Student: A methionine sits between prolines in a loop of the target, right against the binder. What protein is this site on?

Tutor: A DUF4280 domain-containing protein from Flavobacteriales, paired here with a helical minibinder of 72 residues. Every structure and binding outcome we discuss is computed, not measured.

Student: The target's sequence is: MPQEITETAKLQCDQGTITTALKVTSQQFAKINNKLQATEEDKQANVNIMPFGQCKLKPTTSGYLPCMPAPIKWENTSFSTIDGKKELNSASCIQCAIGGKITFTDTGGNDFVSSETE

The starting binder is: RWAEIKRRLGVQGMISAALAEMSSANQMRFGQRIQAVANELDDQGLSTKEIRERVAEAMEEIVEEILEEMEQ

Backbone model:
């Protein structure tokens, strides 16, 4: 079952070199464990989605060019909405217009629940 | 000068060389311009594949615009 996504969820691009944390700005009301829930509107480069280090699609003689993320739109979103915006879940992904698929490696969610109930 | 680089290395070579010489701020501007193009095409209903193809075509123009601004 897909898990809900909140701010601080970790993103990776399959062409990037580091992971980055998702920032939520689309809404200020719904929270899980005091962290804002992400929606399909949390898709802006350098606001919600930060550079993934270097981009393997842009090689140079000495390495790769920096990631210049160009997220298009969130896919596999939840049917539930917050203020008319679809919620994200752990199965959601977003494609970069340059290339590469951005996915979650961590939901940003409730580490306390996971750790304590096992 | 960039025209000479394009002639010798092709369009992709020119784009890569230009981006490598840009400041971090201008590289960010390039990314923002690409995302704006992608968003407009998404609003028109193009698929991800079509958007990526159109963005690849737009990269040269965007790079050239940023380079021109740097010279002013």
């Amino acid at each position: 079952m897909p898990q809900e996504i909140t701010e601080t969820a970790k993103l990776q691009c399959d062409q990037g070199t580091i992971t980055t944390a998702l920032k939520v700005t689309s809404q200020q009301f719904a929270k899980i464990n005091n962290k804002l829930q992400a929606t399909e509107e949390d898709k802006q480069a350098n606001v919600n989605i930060m550079p993934f280090g270097q981009c393997k699609l842009k090689p140079t003689t000495s390495g790769y060019l920096p990631c210049m993320p160009a997220p298009i739109k969130w896919e596999n979103t939840s049917f539930s909405t917050i203020d008319g915006k679809k919620e994200l879940n752990s199965a959601s992904c977003i494609q970069c217009a340059i290339g590469g698929k951005i996915t979650f490696t961590d939901t940003g969610g409730n580490d306390f629940v996971s750790s304590e109930t096992e | 000068r960039w025209a000479e680089i394009k002639r010798r290395l092709g369009v992709q070579g020119m784009i890569s060389a230009a981006l490598a010489e840009m400041s971090s701020a201008n590289q960010m501007r390039f990314g923002q311009r690409i995302q704006a193009v992608a968003n407009e095409l998404d609003d028109q209903g193009l698929s991800t594949k079509e958007i990526r193809e159109r963005v690849a075509e737009a990269m040269e123009e965007i790079v050239e615009e940023i380079l021109e601004e740097m010279e002013q």

Each candidate is compared with the running best, initially this binder. What does Q35D do? The binder's Q35, in helix 3, rests on the target's A70 and hydrogen-bonds to the backbone of A45 and P71.

Tutor: Predicted affinity falls, and the model cannot place the binder reliably. Aspartate probably brings a negative charge too close to the target's backbone carbonyls.

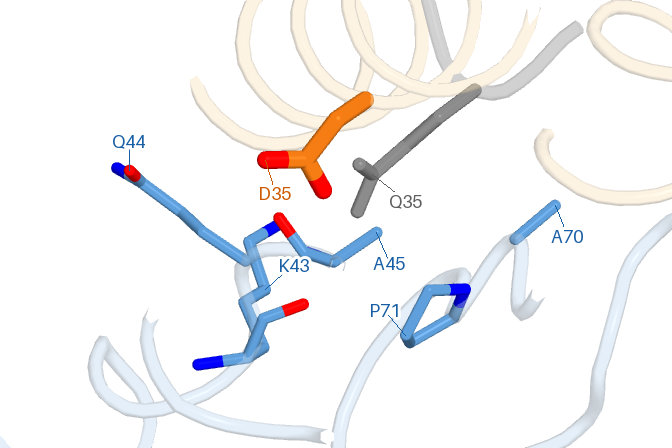
Q35D near the target's A45, A70 and P71, with the old side chain gray, the new one orange and target residues blue. Here and below, any dashes link polar atoms that lie close in one sampled model; the text follows the consensus of the predictions, so the two can differ.

Student: Further along helix 3, D42 lies against the target's K73 and forms a salt bridge with it. What about D42E?

Tutor: Predicted binding is unchanged. The longer glutamate touches the target's I72 and K73 without the salt bridge, so the added contact may offset the lost pairing.

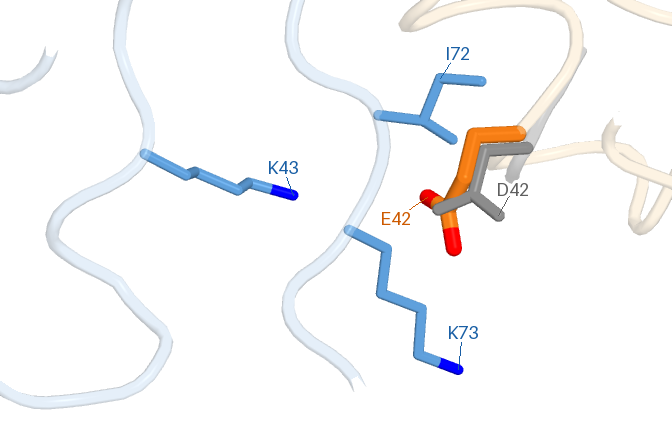
D42E beside the target's K43, I72 and K73.

Student: L19, in helix 2, nestles against the target's L65 and that loop methionine, M68. How does L19A fare?

Tutor: About the same in silico. Alanine still reaches M68 but loses L65, which suggests that this position's contact with L65 contributes little.

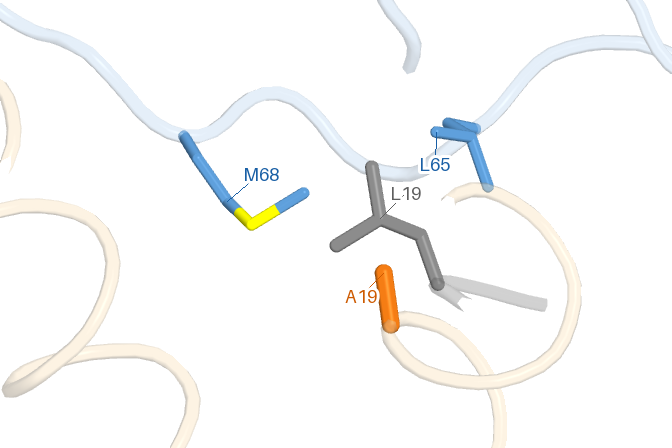
L19A with the target's L65 and M68.

Student: Suppose Q12W and A20V come together in helix 2. Q12 only grazes the target's K58, and A20 its L65.

Tutor: Predicted affinity holds steady. W12 lies on K58 and L65, while V20 makes no lasting contact. The binder also shifts: its R52 gains the target's I98, but its L19 leaves L65 and its Q35 leaves A70. The gains and losses may cancel.

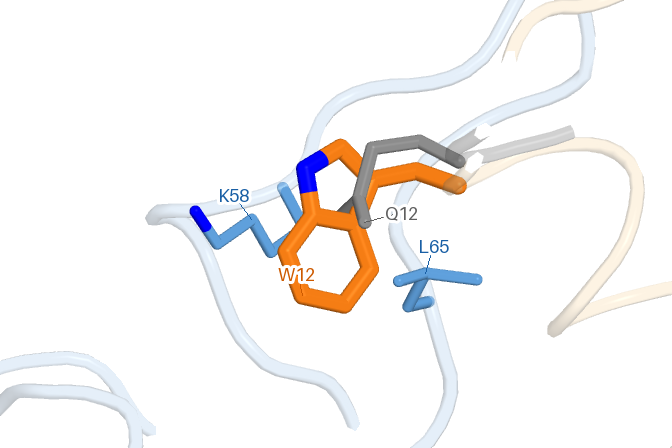
Q12W near the target's K58 and L65, with the old binder laid onto the new pose.

Student: And Q12T with M28H? Q12 skims the target's K58, while M28, in helix 3, has no regular partner.

Tutor: The pair is expected neither to help nor to hurt. T12 brushes the target's L57, and H28 settles against its N46, apparently without adding much.

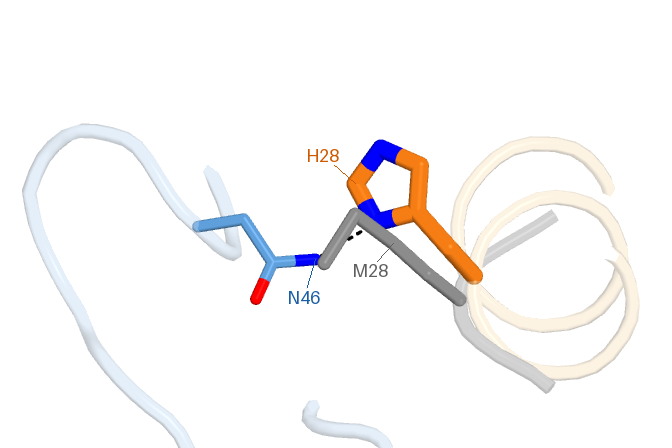
M28H next to the target's N46.

Student: What if that unengaged methionine takes the change M28F, alongside T48I? T48, in helix 4, touches the target's strand residue Q95.

Tutor: This candidate is as likely to bind as the running best, by the model. F28 meets the target's N46, and I48 touches both I72 and Q95. The contacts do not explain why the extra packing brings no gain.

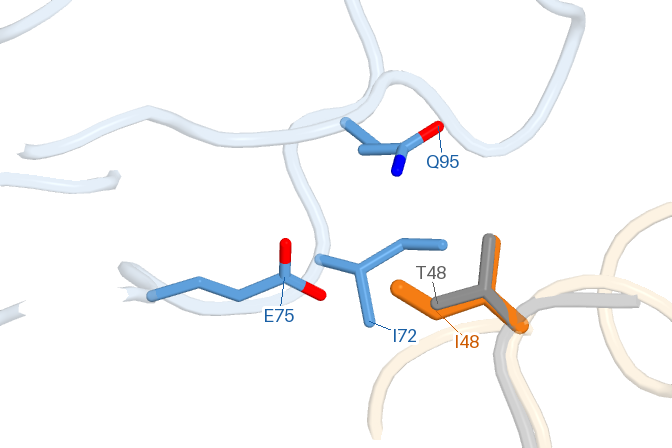
T48I among the target's I72, E75 and Q95.

Student: Also in helix 4, V55 sits against the target's A97. What happens with V55R?

Tutor: Predicted affinity falls sharply, and no dependable binding arrangement emerges. Valine suits a close, nonpolar contact, where a long, charged arginine probably finds neither room nor enough water.

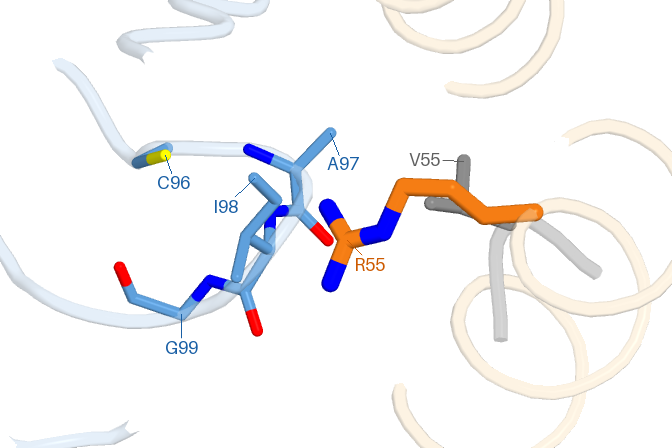
V55R laid onto the earlier design's pose, near the target's C96, A97, I98 and G99.

Student: I34, in helix 3, leans on the target's A70. How does I34V compare?

Tutor: It ties in silico. Valine keeps the A70 contact, so isoleucine's extra methyl group seems dispensable.

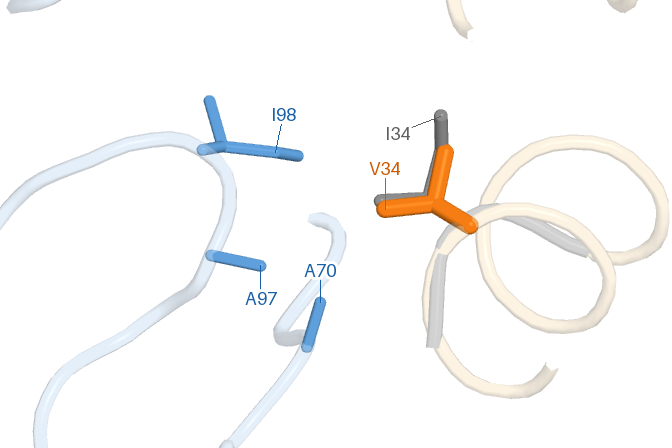
I34V with the target's A70, A97 and I98.

Student: Take Q27I with G31F, in the same helix. Q27 lightly touches the target's P66 and M68, and G31 just reaches M68.

Tutor: Predicted binding is reduced, and the binder's placement becomes uncertain. A phenyl ring where glycine leaves space could crowd the target's loop, though the two changes cannot be judged separately. The starting binder remains the running best.

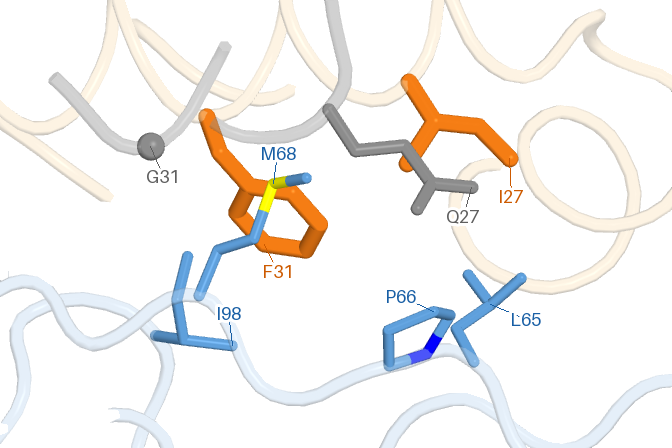
G31F and Q27I near the target's L65, P66, M68 and I98.

Student: Back in helix 2, S16 makes glancing contact with the target's P59 and L65. What does S16N do?

Tutor: Predicted affinity rises. N16 rests against the target's K58 and L65 and hydrogen-bonds to the backbone of P59. Asparagine reaches farther than serine, which likely lets its amide satisfy an exposed backbone group on this loop. S16N is carried forward.

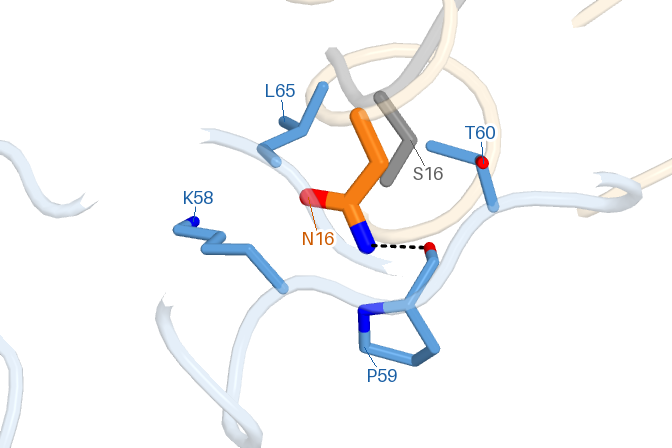
S16N beside the target's K58, P59, T60 and L65.

Student: A38, in helix 3, is just within reach of the target's A97. What comes of adding A38V?

Tutor: Predicted binding stays level. V38 contacts the target's I72, and the binder's D42 gains a salt bridge to the target's K43. However, the binder's Q35 and M59 come away from A70 and I98, respectively. It looks like an even trade, and A38 stays.

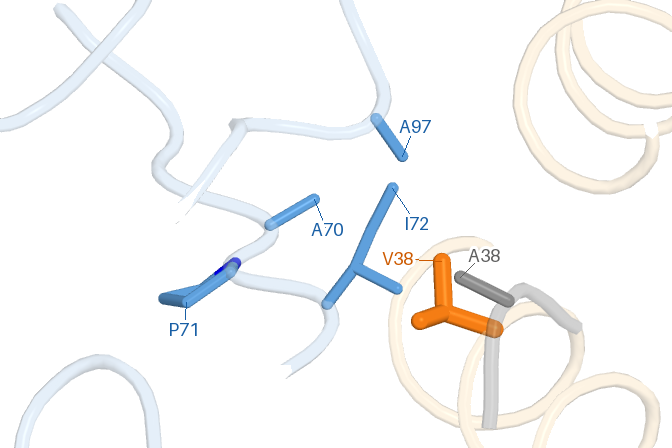
A38V among the target's A70, P71, I72 and A97.

Student: In the running best, then, M59 of helix 4 still lies on the target's I98. And M59V?

Tutor: That change is expected to hurt. V59 has no persistent contact with the target, presumably because the short, branched side chain cannot span the gap.

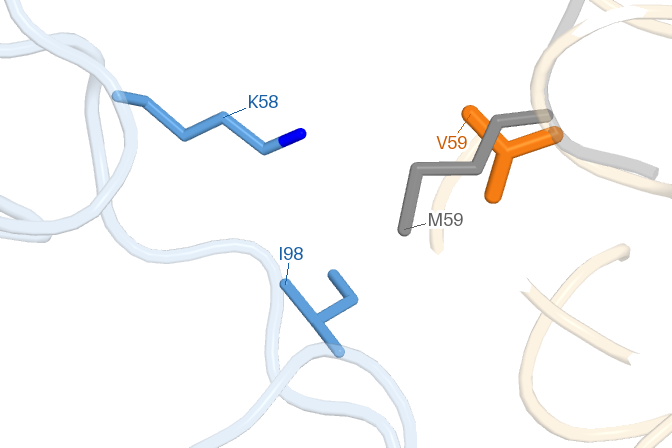
M59V with the target's K58 and I98.

Student: Consider M28F with E64L. The binder's M28 now brushes the target's N46, while its E64, in helix 4, has no stable partner on the target.

Tutor: This candidate outperforms the running best in silico, and both changes are kept. F28 sits against N46, and L64 stays out of steady contact. The ring may pack usefully, or leucine may favor the helix or remove an unhelpful charge. Neither change appears alone, and M28F with T48I gives no gain, so the credit belongs to the pair.

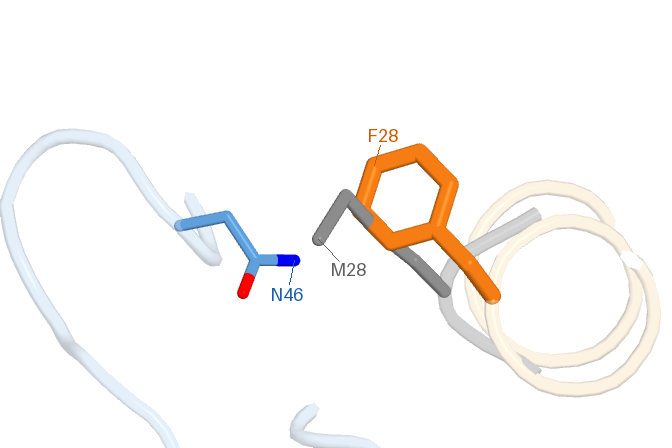
M28F beside the target's N46.

Student: What about M59E, again replacing the methionine that touches the target's I98?

Tutor: Predicted binding is improved. E59 exchanges that nonpolar contact for a salt bridge with the target's K58. The position seems to reward a side chain that reaches a partner: valine finds none, methionine finds I98, and glutamate finds an opposite charge. M59E joins the running best.

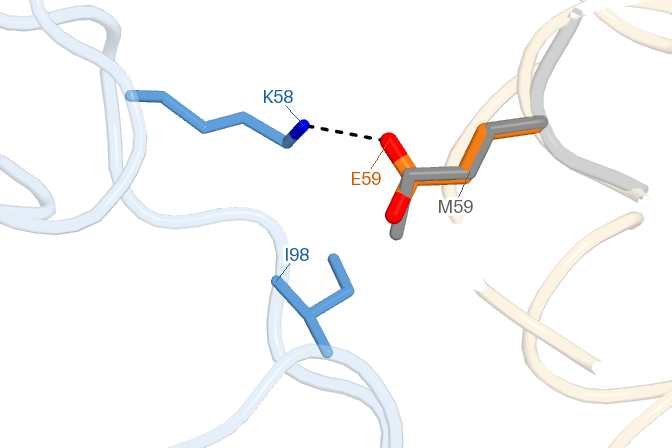
M59E with the target's K58 and I98.

Student: I5, in helix 1, has no consistent contact with the target. How does I5M do?

Tutor: Predicted affinity is essentially the same. M5 does not engage the target either, as one might expect outside the interface, and I5 stays.

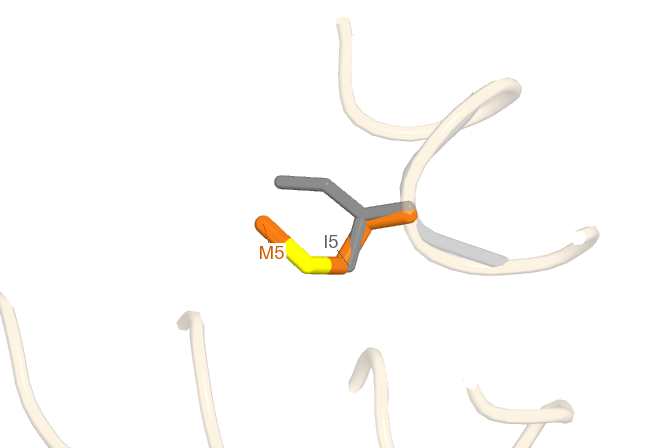
I5M, with no target residue close enough to be drawn.

Student: The binder's R52, in helix 4, lies across the target's Q95, A97 and G99. It hydrogen-bonds to Q95 and to the backbone of C96 and G100. What follows from R52M?

Tutor: Predicted binding is unchanged. M52 covers Q95, A97 and G99 without the hydrogen bonds, and the binder's D42 loses its contact with the target's I72. A long, flexible chain may be what matters, with arginine's bonds roughly repaying the cost of taking its charge out of water. R52 is retained.

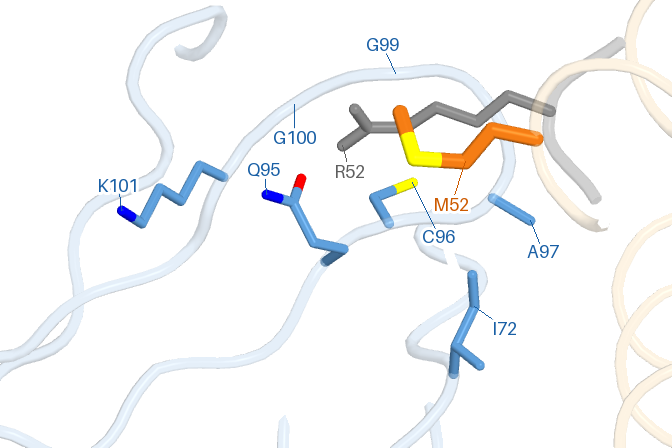
R52M near the target's Q95, C96, A97, G99 and G100.

Student: The binder's Q35 now touches the target's A70 and hydrogen-bonds to the backbone of P71. What about Q35V?

Tutor: The candidate is no more or less likely to bind, by the model, so Q35 stays. Valine keeps the A70 contact without the hydrogen bond. That suggests Q35D suffers from its charge more than from any lost bond.

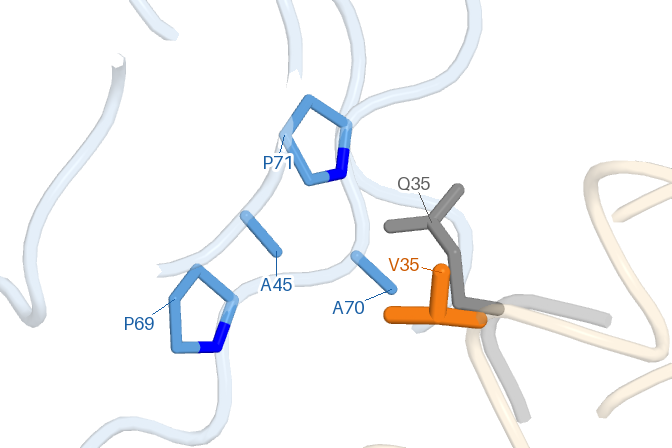
Q35V near the target's A45, P69, A70 and P71.

Student: And R52Y, replacing the arginine that packs and hydrogen-bonds along the target's stretch from Q95 to G100?

Tutor: It underperforms in silico by a wide margin. Y52 hydrogen-bonds to Q95 and touches A97 and G99, but loses the backbone bonds and the packing against Q95. Methionine manages without those bonds, so the likelier problem is a rigid ring that fits this surface poorly.

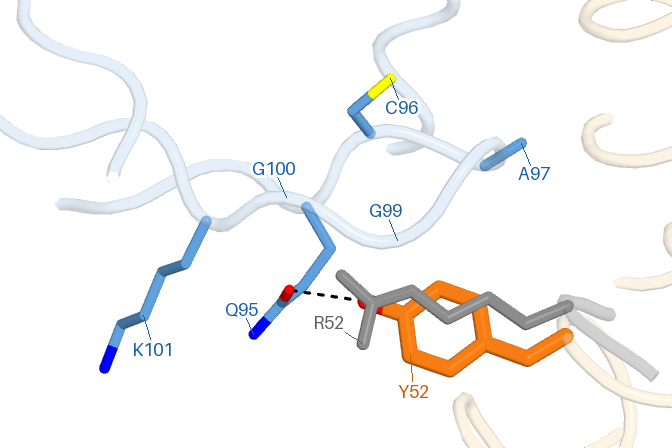
R52Y near the target's Q95, C96, A97, G99 and G100.

Student: Which candidate ranks highest overall?

Tutor: The one carrying S16N, M28F, M59E and E64L. Its predicted binding is greatly improved over the start, and its interface is modelled with confidence.

Its sequence is: RWAEIKRRLGVQGMINAALAEMSSANQFRFGQRIQAVANELDDQGLSTKEIRERVAEAEEEIVLEILEEMEQ

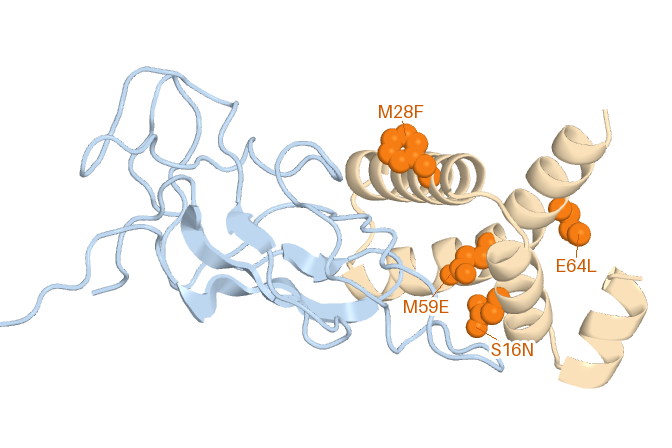
The whole final complex, with the target pale blue, the binder pale orange and the side chains that differ from the start as orange spheres.

Student: So what does this target want from a binder?

Tutor: Around the target's K58, P59 and L65, the predictions favor polar side chains long enough to reach a partner: an asparagine at binder position 16 for the loop backbone, and a glutamate at 59 for the lysine. They also favor the binder's F28, against the target's N46, when it comes with L64.

Much of the remaining modelled interface is nonpolar. The binder's L19, F30, I34, I51 and V55 meet the target's L65, M68, I98, I72 and A97, respectively, though F30 and I51 are never varied. Binder position 52 does best with a long, flexible arginine or methionine. Position 35 accepts glutamine or valine, and position 42 either acidic residue beside the target's K73.

The predictions argue most strongly against arginine at binder position 55 and tyrosine at 52. They also disfavor aspartate at 35, a short valine at 59, and isoleucine at 27 combined with phenylalanine at 31, next to the target's M68.